User: The target is a type II toxin-antitoxin system HicB family antitoxin from Mailhella, possibly a single domain of it.

Target sequence: MMQHYFAAFCPESDGRYTVFFPDLPDLRTSGNDIDDAMTMARNVLKHHLEHMSRQGENLPVPSAIEEARFKAVLLYEKLSVMPDGEVLFPLIPAPDMDKTPMSISVSLPRNALTALDRKAALAGMTRDGYITAMALE

Starting minibinder: SIAEHQRKIAMLRQAYVNARALYKANAKDVIDNRGLFSKQEVKEKLARHKRIFRSFKQFILDRIGEQQRAVAALKAAQ

All structures and binding effects here come from computational prediction rather than measurement. What does the binder substitution I52K do?

Model: It gives a predicted gain and becomes the running best. On binder helix 2, I52 rests against the target's loop residues M82 and D84. The lysine keeps both and adds P83, while binder F59 reaches target R69 and binder I60 reaches V73. A positive charge may suit the neighborhood of acidic D84, though no salt bridge appears.

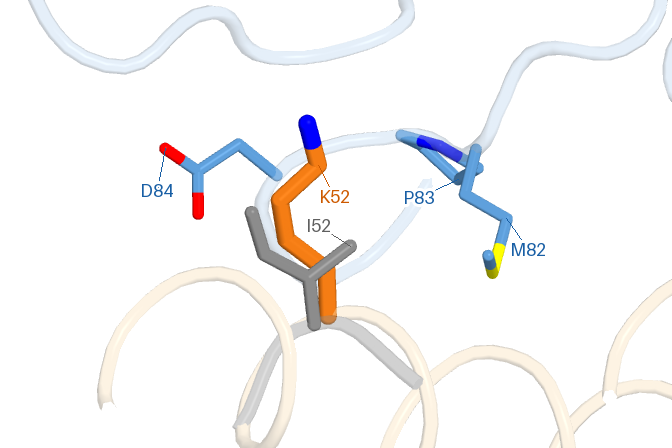
I52K beside target M82, P83 and D84, with the old side chain gray, the new one orange and target residues blue. Throughout, dashed lines are the polar contacts of just the one model drawn; the description keeps to bonds found in a majority of the models.

User: What about R63Y, further along helix 2?

Model: That is expected to hurt badly. R63 lies against the target's R69, putting two positive charges close together. Tyrosine removes that pairing, contacts target E66, R69 and F70, and hydrogen bonds to the E66 backbone. However, binder F56 loses target M82, so the bulky ring may shift the helix.

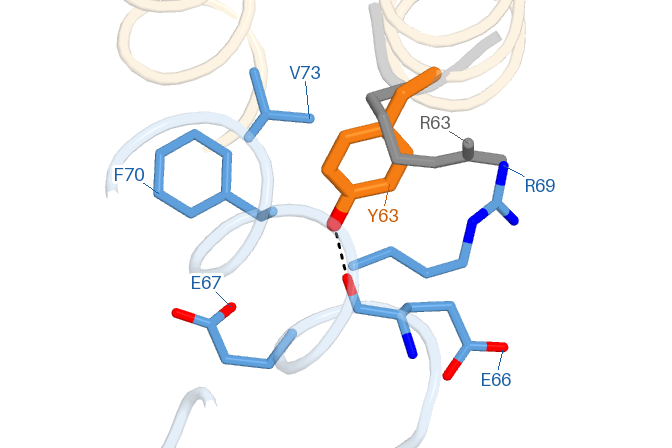
R63Y with target E66, E67, R69, F70 and V73.

User: How does A15L fare, on helix 1?

Model: The predicted loss is large. A15 only grazes the target's V73 and E77, and with leucine no reliable binding arrangement emerges. Leucine may fit poorly in that space.

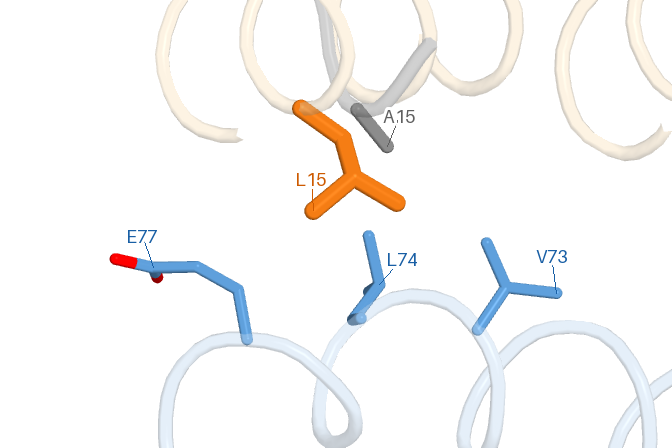
A15L near target V73, L74 and E77.

User: And A15K?

Model: This too is expected to hurt severely. Lysine could in principle pair with the target's E77, but the complex cannot be modelled with confidence. Its length may be hard to accommodate beside V73.

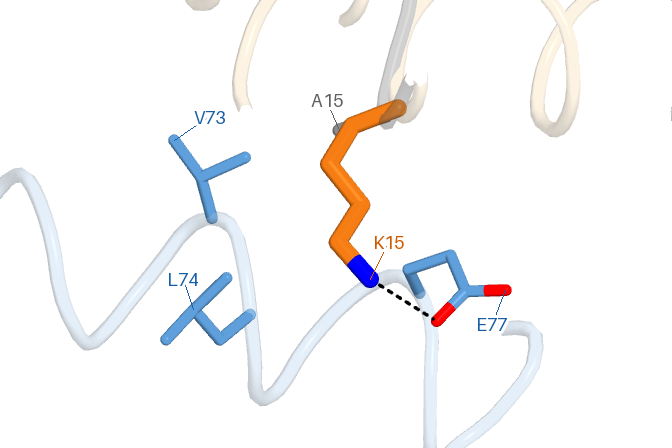
A15K near target V73, L74 and E77.

User: What happens with F56L/I60K?

Model: The pair brings a large predicted loss. In the running best, F56 nestles against the target's Y76, M82 and P83, and I60 against V73. The candidate has no dependable placement. Shrinking an aromatic and adding a charge could each disrupt this hydrophobic patch, but their effects cannot be separated.

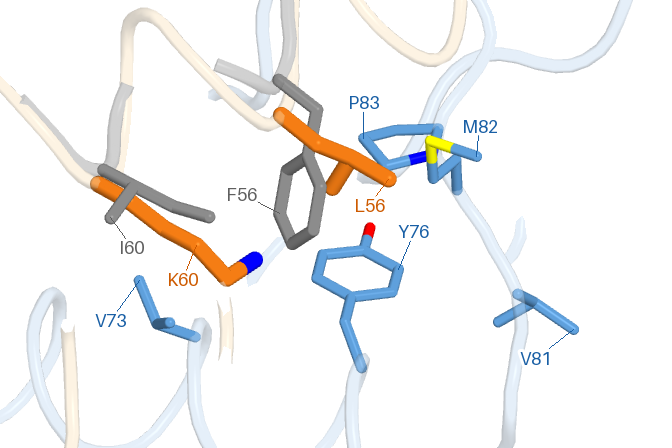
F56L/I60K laid onto the earlier design's pose, with target V73, Y76, V81, M82 and P83.

User: What does A15I/R48Q do?

Model: The prediction is essentially unchanged, so neither is carried forward. I15 sits snugly against the target's V73 and E77. Q48 hydrogen bonds to target S13, which R48 only brushed in the running best. Other contacts come and go. Position 15 can evidently hold something larger than alanine, at least alongside R48Q, so shape may matter as well as size.

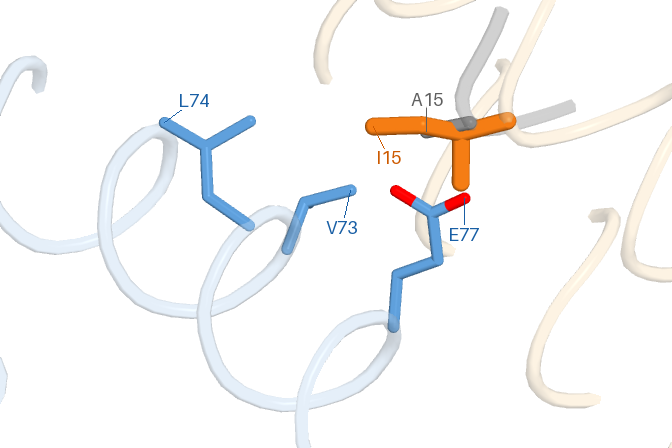
A15I with target V73, L74 and E77.

User: How about L12V/R51Q?

Model: These are expected to hurt. L12 spans the target's F70 and V73, whereas the shorter valine reaches only F70. Q51 gives up the arginine's light contact with target D84, and binder I60 loses V73. Thinner hydrophobic packing or the missing positive charge could be responsible.

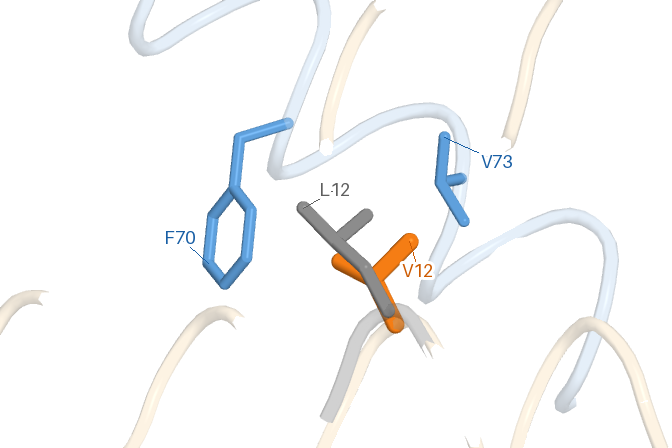
L12V beside target F70 and V73.

User: What is the effect of R48M/E66Y?

Model: It is a predicted gain, and this candidate becomes the running best. M48, like the arginine, just skims the target's S13 and D84. The binder's E66 trades its salt bridge with target R69 for a tyrosine lying against the target's own E66, which binder R63 now also pairs with. More changes around position 66, but neither substitution can be credited alone.

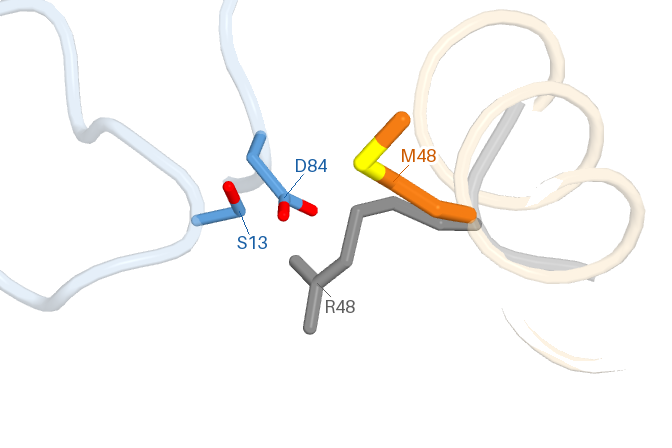
R48M near target S13 and D84.

User: What does A15K do on this new background?

Model: Again the predicted loss is large. Where alanine lightly touched the target's V73 and E77, lysine leaves the binder without a trustworthy position. The helix 2 substitutions do not rescue it.

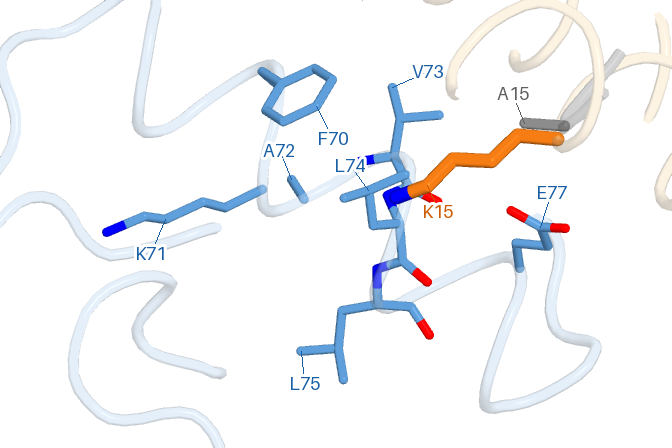
A15K laid onto the earlier design's pose, with target F70 through L75 and E77.

User: And R63V?

Model: That is expected to help, and it joins the running best. Valine gives up the salt bridge to the target's E66, but ends the like-charge pairing with R69 and sits against R69 and F70. Binder A15 and F56 also settle against target E77. Since tyrosine fared poorly here on an earlier background, the benefit probably depends on being compact as well as uncharged.

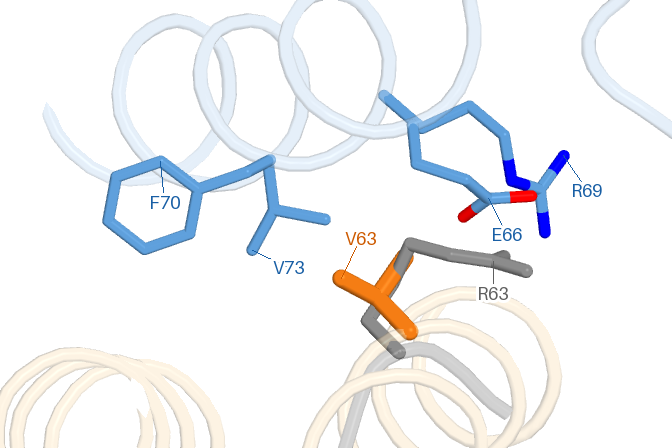
R63V with target E66, R69, F70 and V73.

User: How does M11H/F53H compare?

Model: It makes no real predicted difference and is not kept. M11 covers the target's F70 and L74, while histidine retains only F70. H53 has a much lighter contact with target M82 than phenylalanine had. New contacts, from binder M48 to S13 and K52 to P83, may compensate.

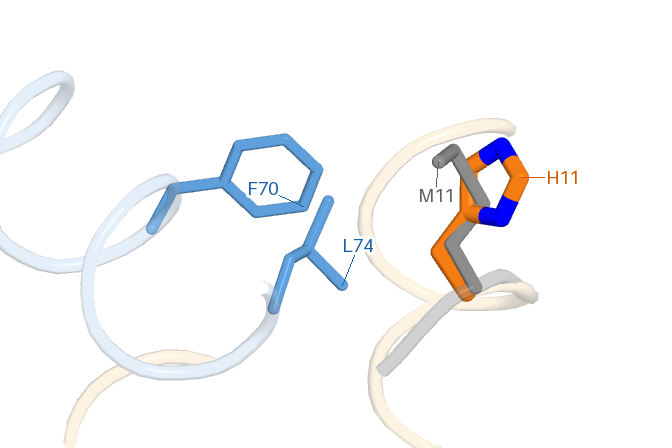
M11H beside target F70 and L74.

User: What about L12I/A15G?

Model: The result is a predicted loss. I12 holds the target's F70 but misses V73, and G15 nearly loses alanine's contact with E77. Binder I60 also leaves V73. Glycine tends to destabilize helices, though the loss of V73 contacts, echoing the L12V candidate, could matter as much.

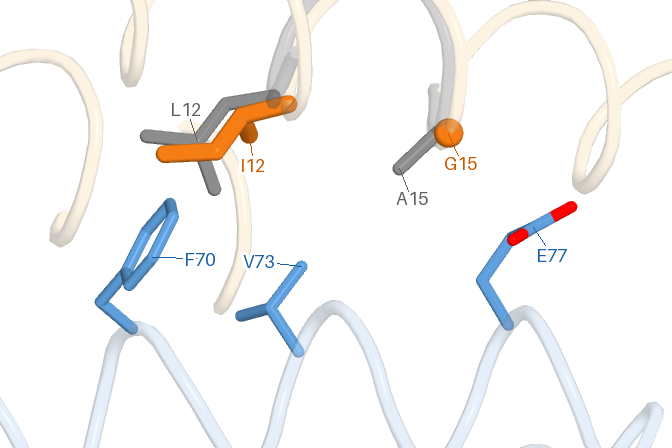
L12I/A15G with target F70, V73 and E77.

User: What does F59L do?

Model: Predicted binding stays about level, and F59 remains. The ring touches the target's R69, A72, V73, Y76, V87 and F89, whereas leucine keeps V73, Y76 and F89. Those may be the contacts that matter most, or a new salt bridge from binder D62 to R69 may offset the rest.

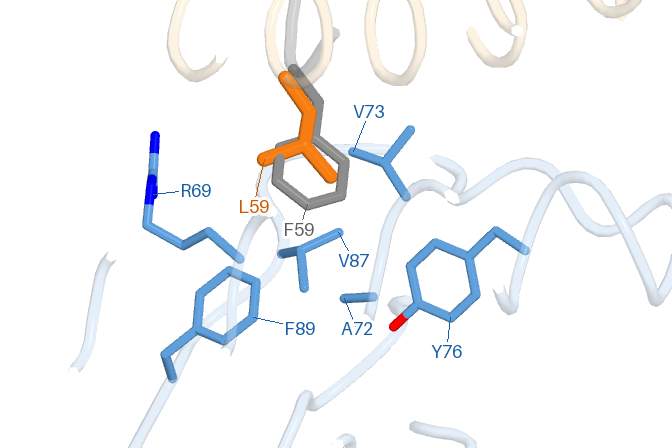
F59L among target R69, A72, V73, Y76, V87 and F89.

User: And M11V?

Model: It is expected neither to help nor to hurt, leaving the running best in place. Valine reaches the target's F70 and L74 just as methionine does, so a long side chain seems unnecessary.

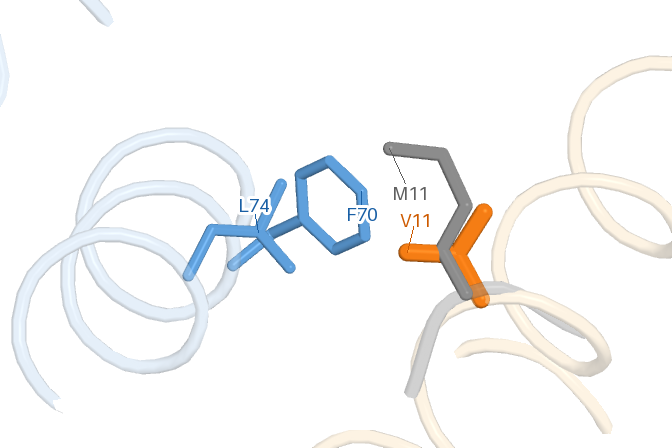
M11V against target F70 and L74.

User: How does M11I/D29S fare?

Model: This candidate is also predicted to be neutral and is set aside. Isoleucine preserves the contacts with target F70 and L74, and neither aspartate nor serine at binder position 29 consistently touches the target.

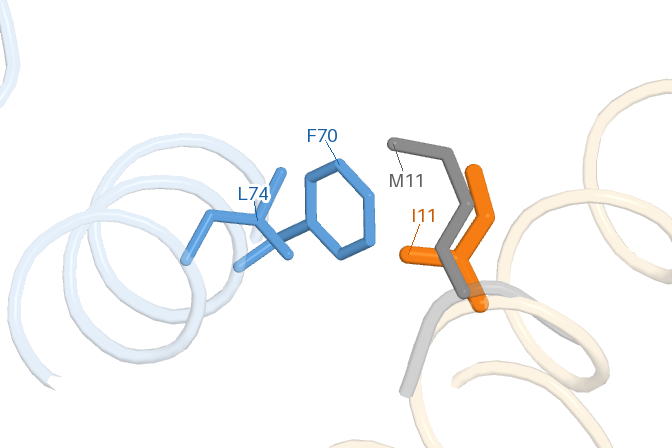
M11I against target F70 and L74.

User: What happens with R51E/F59M?

Model: Together they give a predicted loss. In the running best, R51 forms a salt bridge with the target's D84. Glutamate has no lasting contact, although binder K52 takes over the bridge. M59 keeps target V73, Y76, V87 and F89 but drops R69 and A72, and binder S55 loses its hydrogen bond to the G85 backbone. Because F59L was tolerated, the charge reversal is the likelier cause, though it is not isolated.

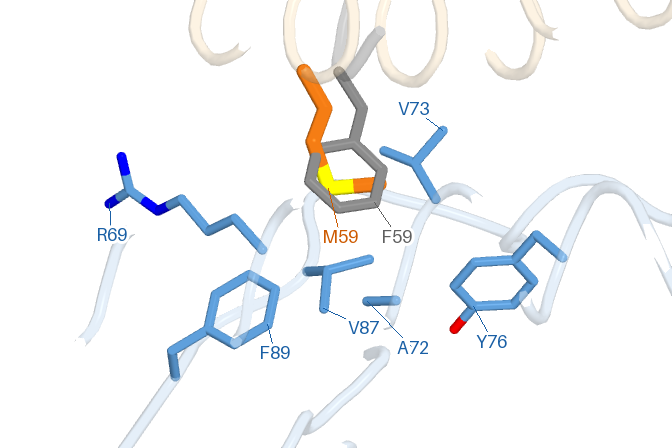
F59M among target R69, A72, V73, Y76, V87 and F89.

User: What about M48E?

Model: No appreciable change is predicted, so methionine stays. Glutamate replaces a glancing contact with a hydrogen bond to the target's S13, but puts a negative charge near D84. The two effects may cancel.

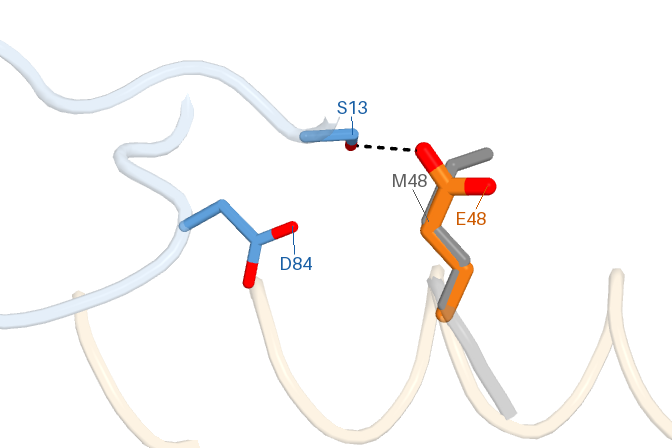
M48E near target S13 and D84.

User: And Y23R?

Model: The prediction holds steady, and the substitution is not adopted. Both side chains only graze the target's M82, suggesting that this helix 1 position is peripheral.

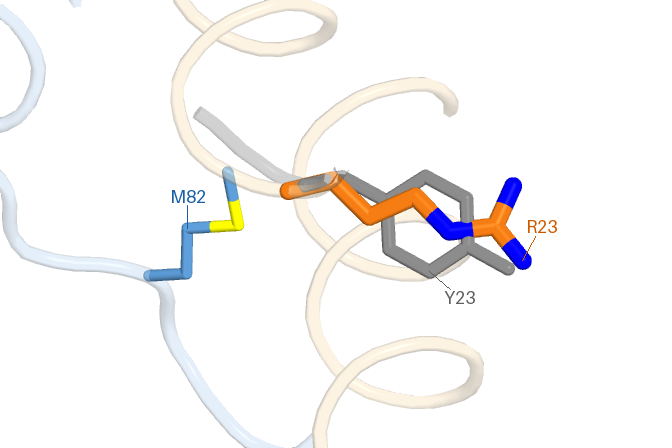
Y23R near target M82.

User: Which design is best overall, and what does this target want from a binder?

Model: The best carries R48M/I52K/R63V/E66Y, a large predicted gain over the start, with a confidently modelled interface.

Its sequence: SIAEHQRKIAMLRQAYVNARALYKANAKDVIDNRGLFSKQEVKEKLAMHKRKFRSFKQFILDVIGYQQRAVAALKAAQ

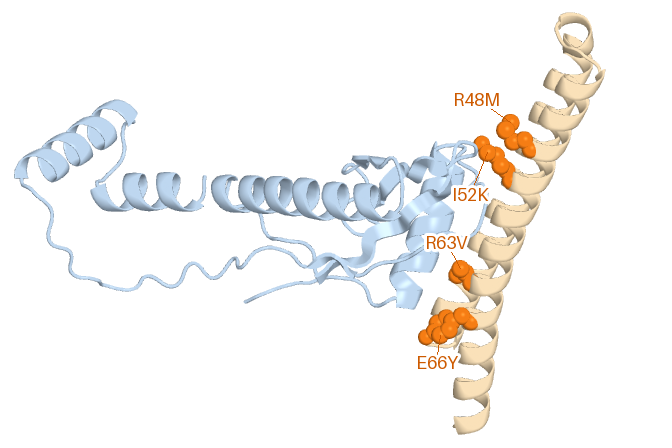
The whole final complex, with the target pale blue, the binder pale orange and side chains that differ from the start as orange spheres.

The predictions favor hydrophobic coverage of the target helix bearing F70, V73 and Y76, chiefly by binder L12, F56, F59 and I60. Position 59 tolerates leucine, and position 11 accepts several side chains. Position 63 does best with compact, uncharged valine beside target R69 and F70, with binder Y66 nearby.

Along the target's M82 to G85 loop, they favor binder L22 and F53 against M82, positive R51 and K52 near D84, and S55 hydrogen bonding to the backbone. Binder K8 and N18 add polar links to target E67 and E77, although these two were never varied. Positions 23, 29 and 48 appear permissive.

They argue against leucine or lysine at 15, where alanine serves well, and against tyrosine at 63. With less certainty, since the substitutions came in pairs, they also disfavor replacing L12 with valine or isoleucine, putting glycine at 15, removing the positive charge at 51, and combining a smaller residue at 56 with a charge at 60.